# Design review: a minibinder for an Adineta steineri NHL repeat protein

The target is an NHL repeat containing protein from Adineta steineri, and the sequence shown may be a single domain of it.

Target sequence: MAMANNKTQCFTSSEESKLTDWEQNTITVAAGNGYGEKLNQLNSPAGIFIDKNKNMLIADYFNHRIVEWKYNAKEGQIIAGGNAQGNRIDQLKCPTDVIVDQQDHSIIIADSGNRRVIQLLNQKQQILIDNIDCHGLAMDQIGFLYISDYKKNEVKR

Its site includes a largely hydrophobic stretch from I142 to I147, most of it strand, together with L128 and I129. A polar patch comprises D101, Q103, D104, S106 and Q119.

Starting binder, 81 residues: MSEKLEEFIEELVEEIVKILKESKSDEEAEEKLKEVYKKLKEIEDEEAQILLFKLLREYGIKFKPIKTADGKTYFRYFILD

Predicted complex (target, then binder):
Amino acid sequence: MAMANNKTQCFTSSEESKLTDWEQNTITVAAGNGYGEKLNQLNSPAGIFIDKNKNMLIADYFNHRIVEWKYNAKEGQIIAGGNAQGNRIDQLKCPTDVIVDQQDHSIIIADSGNRRVIQLLNQKQQILIDNIDCHGLAMDQIGFLYISDYKKNEVKR
Amino acid sequence: MSEKLEEFIEELVEEIVKILKESKSDEEAEEKLKEVYKKLKEIEDEEAQILLFKLLREYGIKFKPIKTADGKTYFRYFILD
Repeated sequence: MAMANNKTQCFTSSEESKLTDWEQNTITVAAGNGYGEKLNQLNSPAGIFIDKNKNMLIADYFNHRIVEWKYNAKEGQIIAGGNAQGNRIDQLKCPTDVIVDQQDHSIIIADSGNRRVIQLLNQKQQILIDNIDCHGLAMDQIGFLYISDYKKNEVKR
Repeated sequence: MSEKLEEFIEELVEEIVKILKESKSDEEAEEKLKEVYKKLKEIEDEEAQILLFKLLREYGIKFKPIKTADGKTYFRYFILD
């Protein structure tokens, strides 16, 4: 079946094995209940954003969703994706990063597997830019959104 | 920043405002903004970009300036309040 060969693959296992101690400790604080799809679990989270109130937004890479973990919460809430892997506007594929635009409070998502960046603002999801390799997101004080091409998979030894 | 570049920025902002006010649909505005997008990519001067952002914000225009790894700049999501 061709479908089985295309399911859920986002990256190689060598990429997953390079999770740092910091990333693993962050997973424990946010999830603490092992890897999985439950709301108190994550699966190889890639990017994390922490706001002023210590709430976390997490790109839950293999679960194809963005999860918010409020400060001291026992489980997260899905704020984007989680409607099966795919390229519809309400779907994500292997998201790698998430940030918040401080000026309008929009949530910006690197939907890496779909080669697009999505904005969530006022409960509306819109594609900001597509047909682009994207992995990392950053925003400067002026309000520029920076989208990095993911070059960390080029090995640094 | 040169006076000519400053005038170009001011004229470009006026063009954006006109497109947003006169367009009858999001599709019409998006089509007209494609040419504005091309002009915006020519603005590499940081002071010119700051002036552009200041003027757009003064008109209540929301937008996202985007820089990609290859050094290109994109402007997206123009909305007039």

The binder pairs its first strand with the target's L145 and I147, while its third helix and second strand make further contacts. Residues numbered up to 81 below belong to the binder, and those above 100 to the target. All structures and outcomes here are computed predictions about the interface, and none is measured. Each candidate is made from, and compared with, the best design so far, called the baseline.

## The paired strand and its flanks

The first candidate combines F53G and K67E. F53 rests against the target's I142 and F144, while K67 lies along F144 and Y146 and pairs its backbone with L145 and I147. With these substitutions, predicted affinity falls sharply. No reliable bound arrangement emerges. Losing the aromatic ring plausibly uncovers the hydrophobic surface, although the charge reversal may also contribute.

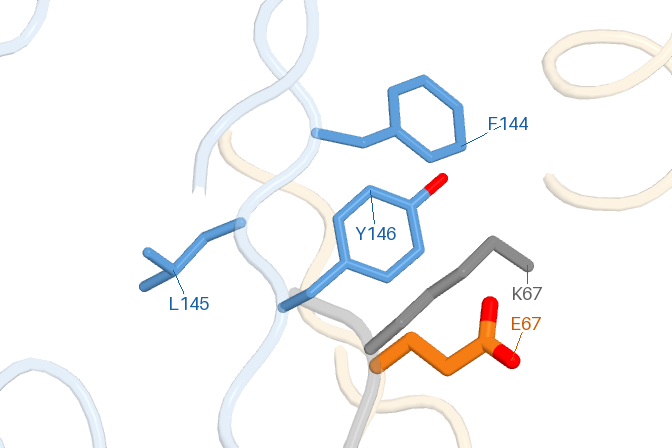
K67E beside target F144, L145 and Y146, with the old side chain gray, the new one orange and target residues blue. In every panel, a dashed line is a polar contact in that particular model; the discussion ignores those that don't recur across predictions.

Next come K64H, A69M and Y77Q. K64 forms salt bridges with the target's D101 and D104 and hydrogen bonds with S106 and Q119. A69 pairs its backbone with I147, and Y77 has no persistent target contact. This variant is predicted to lose much of its affinity. Its placement is uncertain, but histidine, shorter and usually neutral, is probably a poor replacement for lysine between acidic residues.

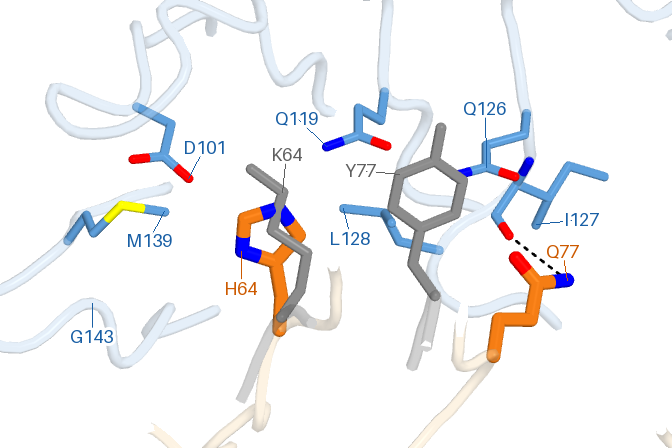
K64H and Y77Q, with target residues including D101, Q119 and L128.

I66Y and A69Y alter the isoleucine nestled against the target's I129, L145 and I147, and the alanine bonded to I147. With both applied, binding is expected to be greatly reduced. The complex cannot be modelled with confidence. Two large rings may crowd the strand pairing.

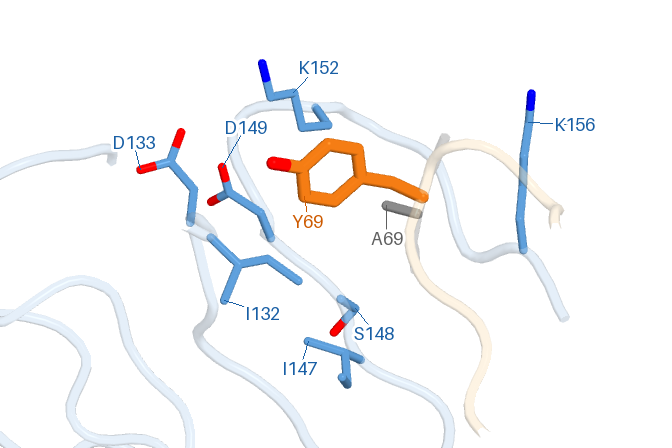
A69Y, with target residues including I132, I147 and D149.

K64E, P65D and A69K change the salt-bridging lysine, the same alanine, and a proline that sits against the target's G143 and F144 and bonds to the L145 backbone. The computed verdict on binding is strongly unfavorable. No dependable pose results, possibly because the new acidic side chains repel D101 and D104.

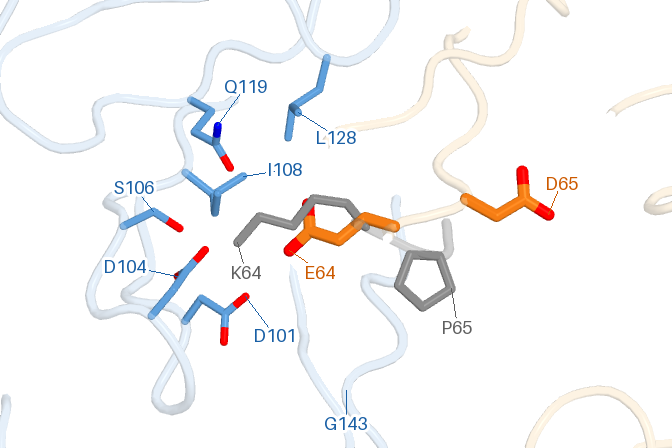
K64E and P65D laid onto the baseline pose, near target D101, D104 and G143.

Another candidate carries E46M, K64S and R76F. E46 only grazes the target's I142, K64 engages the acidic pair, and R76 donates a hydrogen bond to the L128 backbone. With these substitutions, modelled affinity falls steeply. The new contacts are unresolved, but serine cannot form the salt bridges, nor can the phenylalanine side chain supply that hydrogen bond.

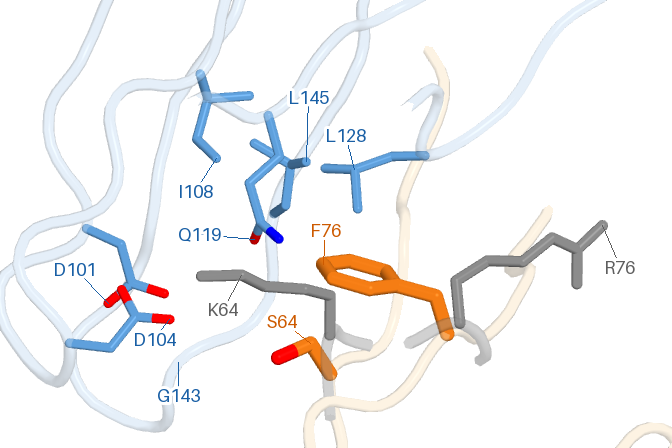
K64S and R76F laid onto the baseline pose, near target D101, D104 and L128.

K64L and I66P replace neighbors that face the target's polar patch and its I129, L145 and I147, respectively. The variant loses heavily in predicted affinity and has no well-defined position on the target. Leucine removes the charge and proline tends to distort strands, so either could be responsible.

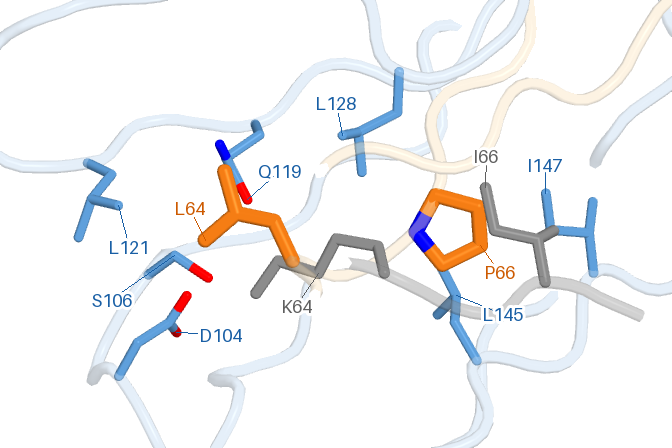
K64L and I66P laid onto the baseline pose, near target D104, L145 and I147.

R57N, P65T and I66E change a helix residue that hydrogen bonds to the target's Q103, along with the strand residues touching F144 and L145. With these applied, predicted binding is much reduced. No convincing complex forms in the model. A charge among the hydrophobic neighbors of position 66 is a likely cost, though it is not tested alone.

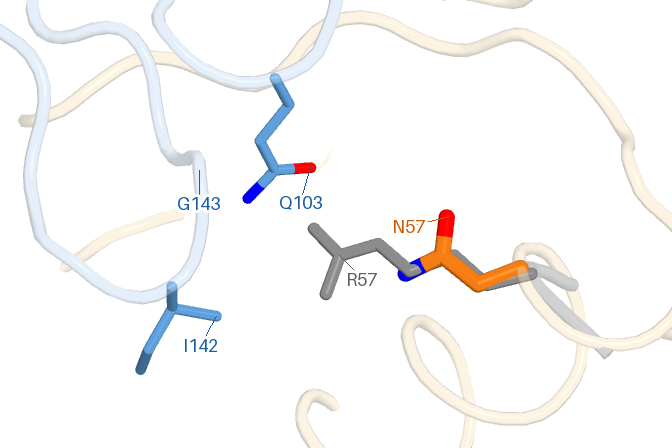
R57N laid onto the baseline pose, near target Q103, I142 and G143.

E10K and P65L pair a first-helix position that has no lasting target contact with the proline over the target's G143 and F144. The computed call on binding is favorable, and this candidate becomes the baseline. L65 keeps the F144 contact and the L145 backbone bond. F53 now meets G143 in its place, and K64 also presses against D101. K10 stays off the interface, although its charge could complement the acidic patch from a distance, so neither substitution can take sole credit.

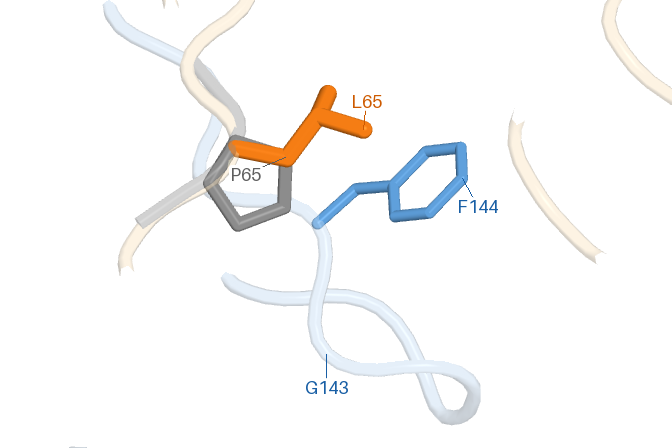
P65L beside target G143 and F144.

K62R, K67T and A69E involve K62, which has no stable target partner here, and the residues paired with the target's L145 and I147. With these substitutions, predicted affinity drops far below the baseline. The binder cannot be placed reliably. Threonine may be too short to cover F144 and Y146 as K67 does, and E69 may repel D149.

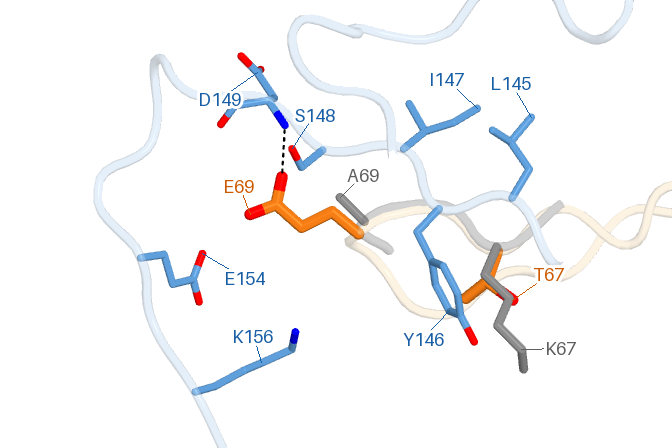
K67T and A69E, with target residues including Y146, I147 and D149.

K64E, I66M and I79T change the lysine at the target's acidic pair, the isoleucine against L145 and I147, and a second-strand residue without a regular contact. The variant is predicted to lose a great deal of affinity. Its bound geometry is uncertain, and repulsion between E64 and the aspartates is again a reasonable suspect.

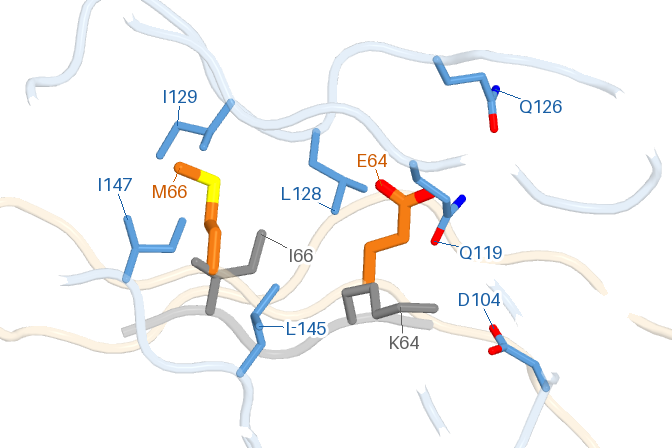
K64E and I66M laid onto the baseline pose, near target D104, L145 and I147.

## The third helix and the second strand

I50K and D81N alter a helix residue touching the target's I142 and F144, and the binder's last residue, which has no consistent partner. With both applied, predicted binding is roughly maintained, and neither is carried forward. K50 keeps I142 but loses F144, N81 brushes K124, and E46 and Q49 settle against I142. Lysine's hydrocarbon stem may stand in for part of the isoleucine.

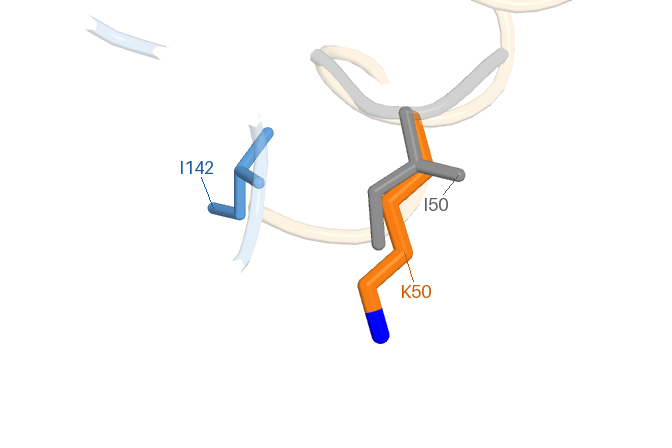
I50K beside target I142, with the old binder laid onto the new pose.

R57K, L65P and F78N come together. R57 hydrogen bonds to the target's Q103, L65 lies against F144, and F78 makes no sustained target contact. The predicted effect on binding is strongly favorable, making this the baseline, with E10K retained.

N78 now hydrogen bonds to the target's D104 and Q119 and leans on L121. K57 only skims Q103, while K62 moves against it and forms a salt bridge with D101. The restored P65 takes back G143 from F53, E46 gains I142, and K64 loses some packing but keeps its salt bridges. A small amide seems well suited to this polar patch, though its contribution is not isolated. The result also shows that leucine at 65 is not required.

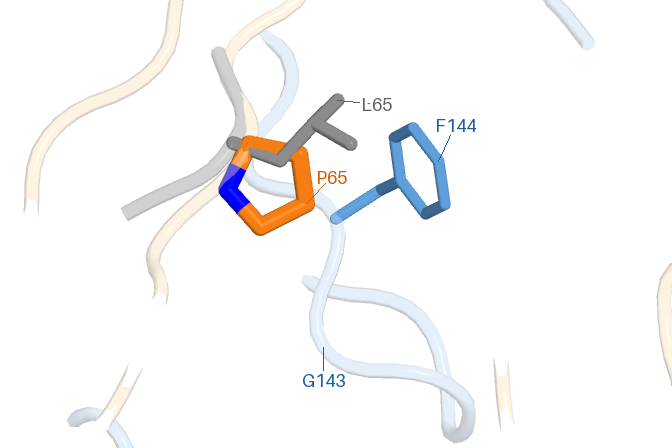
L65P beside target G143 and F144.

## The polar patch and the hydrophobic rim

Y74G, N78K and L80I change the tyrosine against the target's I129, the asparagine bonded to D104 and Q119, and a leucine in glancing contact with D104. With these substitutions, computed affinity falls a long way. No trustworthy pose remains. Glycine may loosen the second strand, and lysine may fail to reproduce the amide's hydrogen bonds despite its complementary charge.

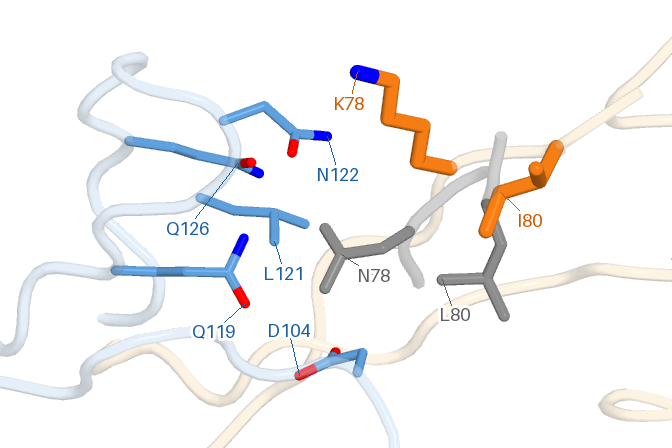
N78K and L80I laid onto the baseline pose, near target D104, Q119 and L121.

K62H and L80K replace the lysine that bridges to the target's D101 and touches Q103 and D104, and the leucine at the edge of D104. The variant loses predicted affinity. H62 holds no persistent contact, while K80 reaches L121. Other contacts shift both ways: K57 bonds to Q103, for example, and I66 leaves I129. The missing salt bridge is the simplest explanation.

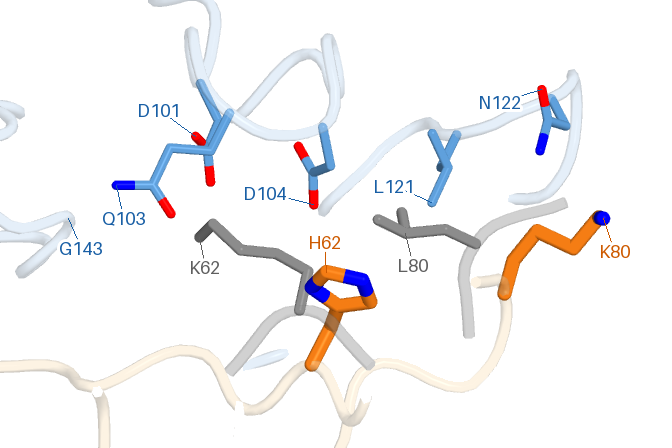
K62H and L80K, with target residues including D101, D104 and L121.

Q49E, F53L and R76V affect helix residues covering the target's F144, with F53 also on I142, and the arginine bonded to L128. With these applied, modelled binding is reduced. E49 and L53 still touch F144, but L53 misses I142. V76 touches L128 without the hydrogen bond, and K62 loses its salt bridge. These losses apparently outweigh extra K64 packing and a new backbone hydrogen bond from Y77 to Q126.

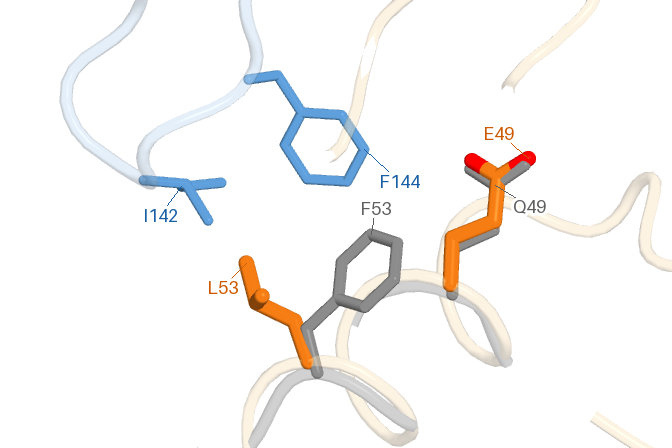
F53L and Q49E beside target I142 and F144, with the old binder laid onto the new pose.

I50L, K64V and L80F change residues that respectively touch the target's I142, bridge D101 and D104, and graze D104. The computed call on binding is strongly unfavorable. L50 keeps I142, V64 meets L128 and F80 meets L121. However, the salt bridges and S106 hydrogen bond of position 64 disappear, as does the bond from N78 to D104. A new bridge from K62 to D104 does not appear to compensate, which suggests that the patch needs a charge delivered from position 64.

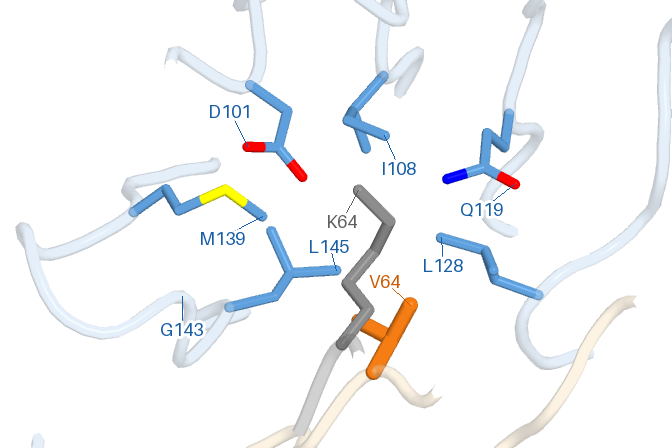
K64V, with target residues including D101, I108 and L128.

## The interface as a whole

The best design comes from the R57K, L65P and F78N candidate and differs from the start by E10K, R57K and F78N. Its predicted binding is far better than the starting design's, and its interface is modelled with confidence.

Final binder sequence: MSEKLEEFIKELVEEIVKILKESKSDEEAEEKLKEVYKKLKEIEDEEAQILLFKLLKEYGIKFKPIKTADGKTYFRYNILD

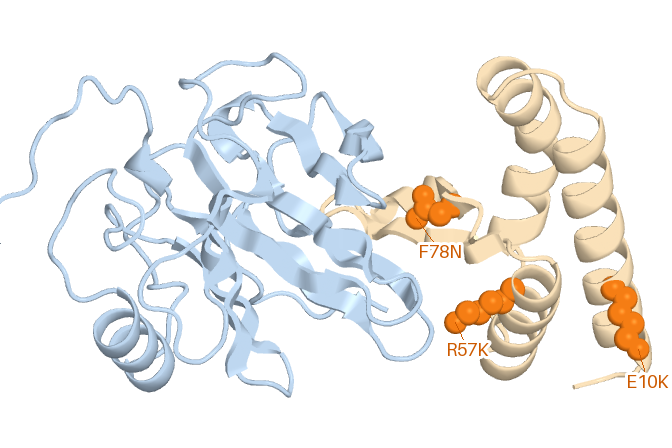
The final complex, with the target pale blue, the binder pale orange and side chains that differ from the start as orange spheres.

The predictions favor a binder that pairs the backbone of positions 65, 67 and 69 with the target's L145 and I147. Along that segment, they favor isoleucine at 66 against the hydrophobic cluster, a long side chain at 67 across F144 and Y146, and a small residue at 69. Position 65 accepts proline or leucine.

At the polar patch, the most consistent preference is for lysine at 64, since every candidate replacing it is predicted to bind far worse. K62 and a small amide at 78 complete that network. On the flanks, the favored design keeps an aromatic F53 over the target's I142 and F144, Y74 against I129, and R76 bonded to the L128 backbone. Position 50 appears more forgiving.

Because every candidate carries several substitutions, these preferences are inferences. Taken together, the predictions argue against neutral or acidic residues at 64, charge or proline at 66, bulk at 69, and stripping the aromatic side chains from 53 and 74.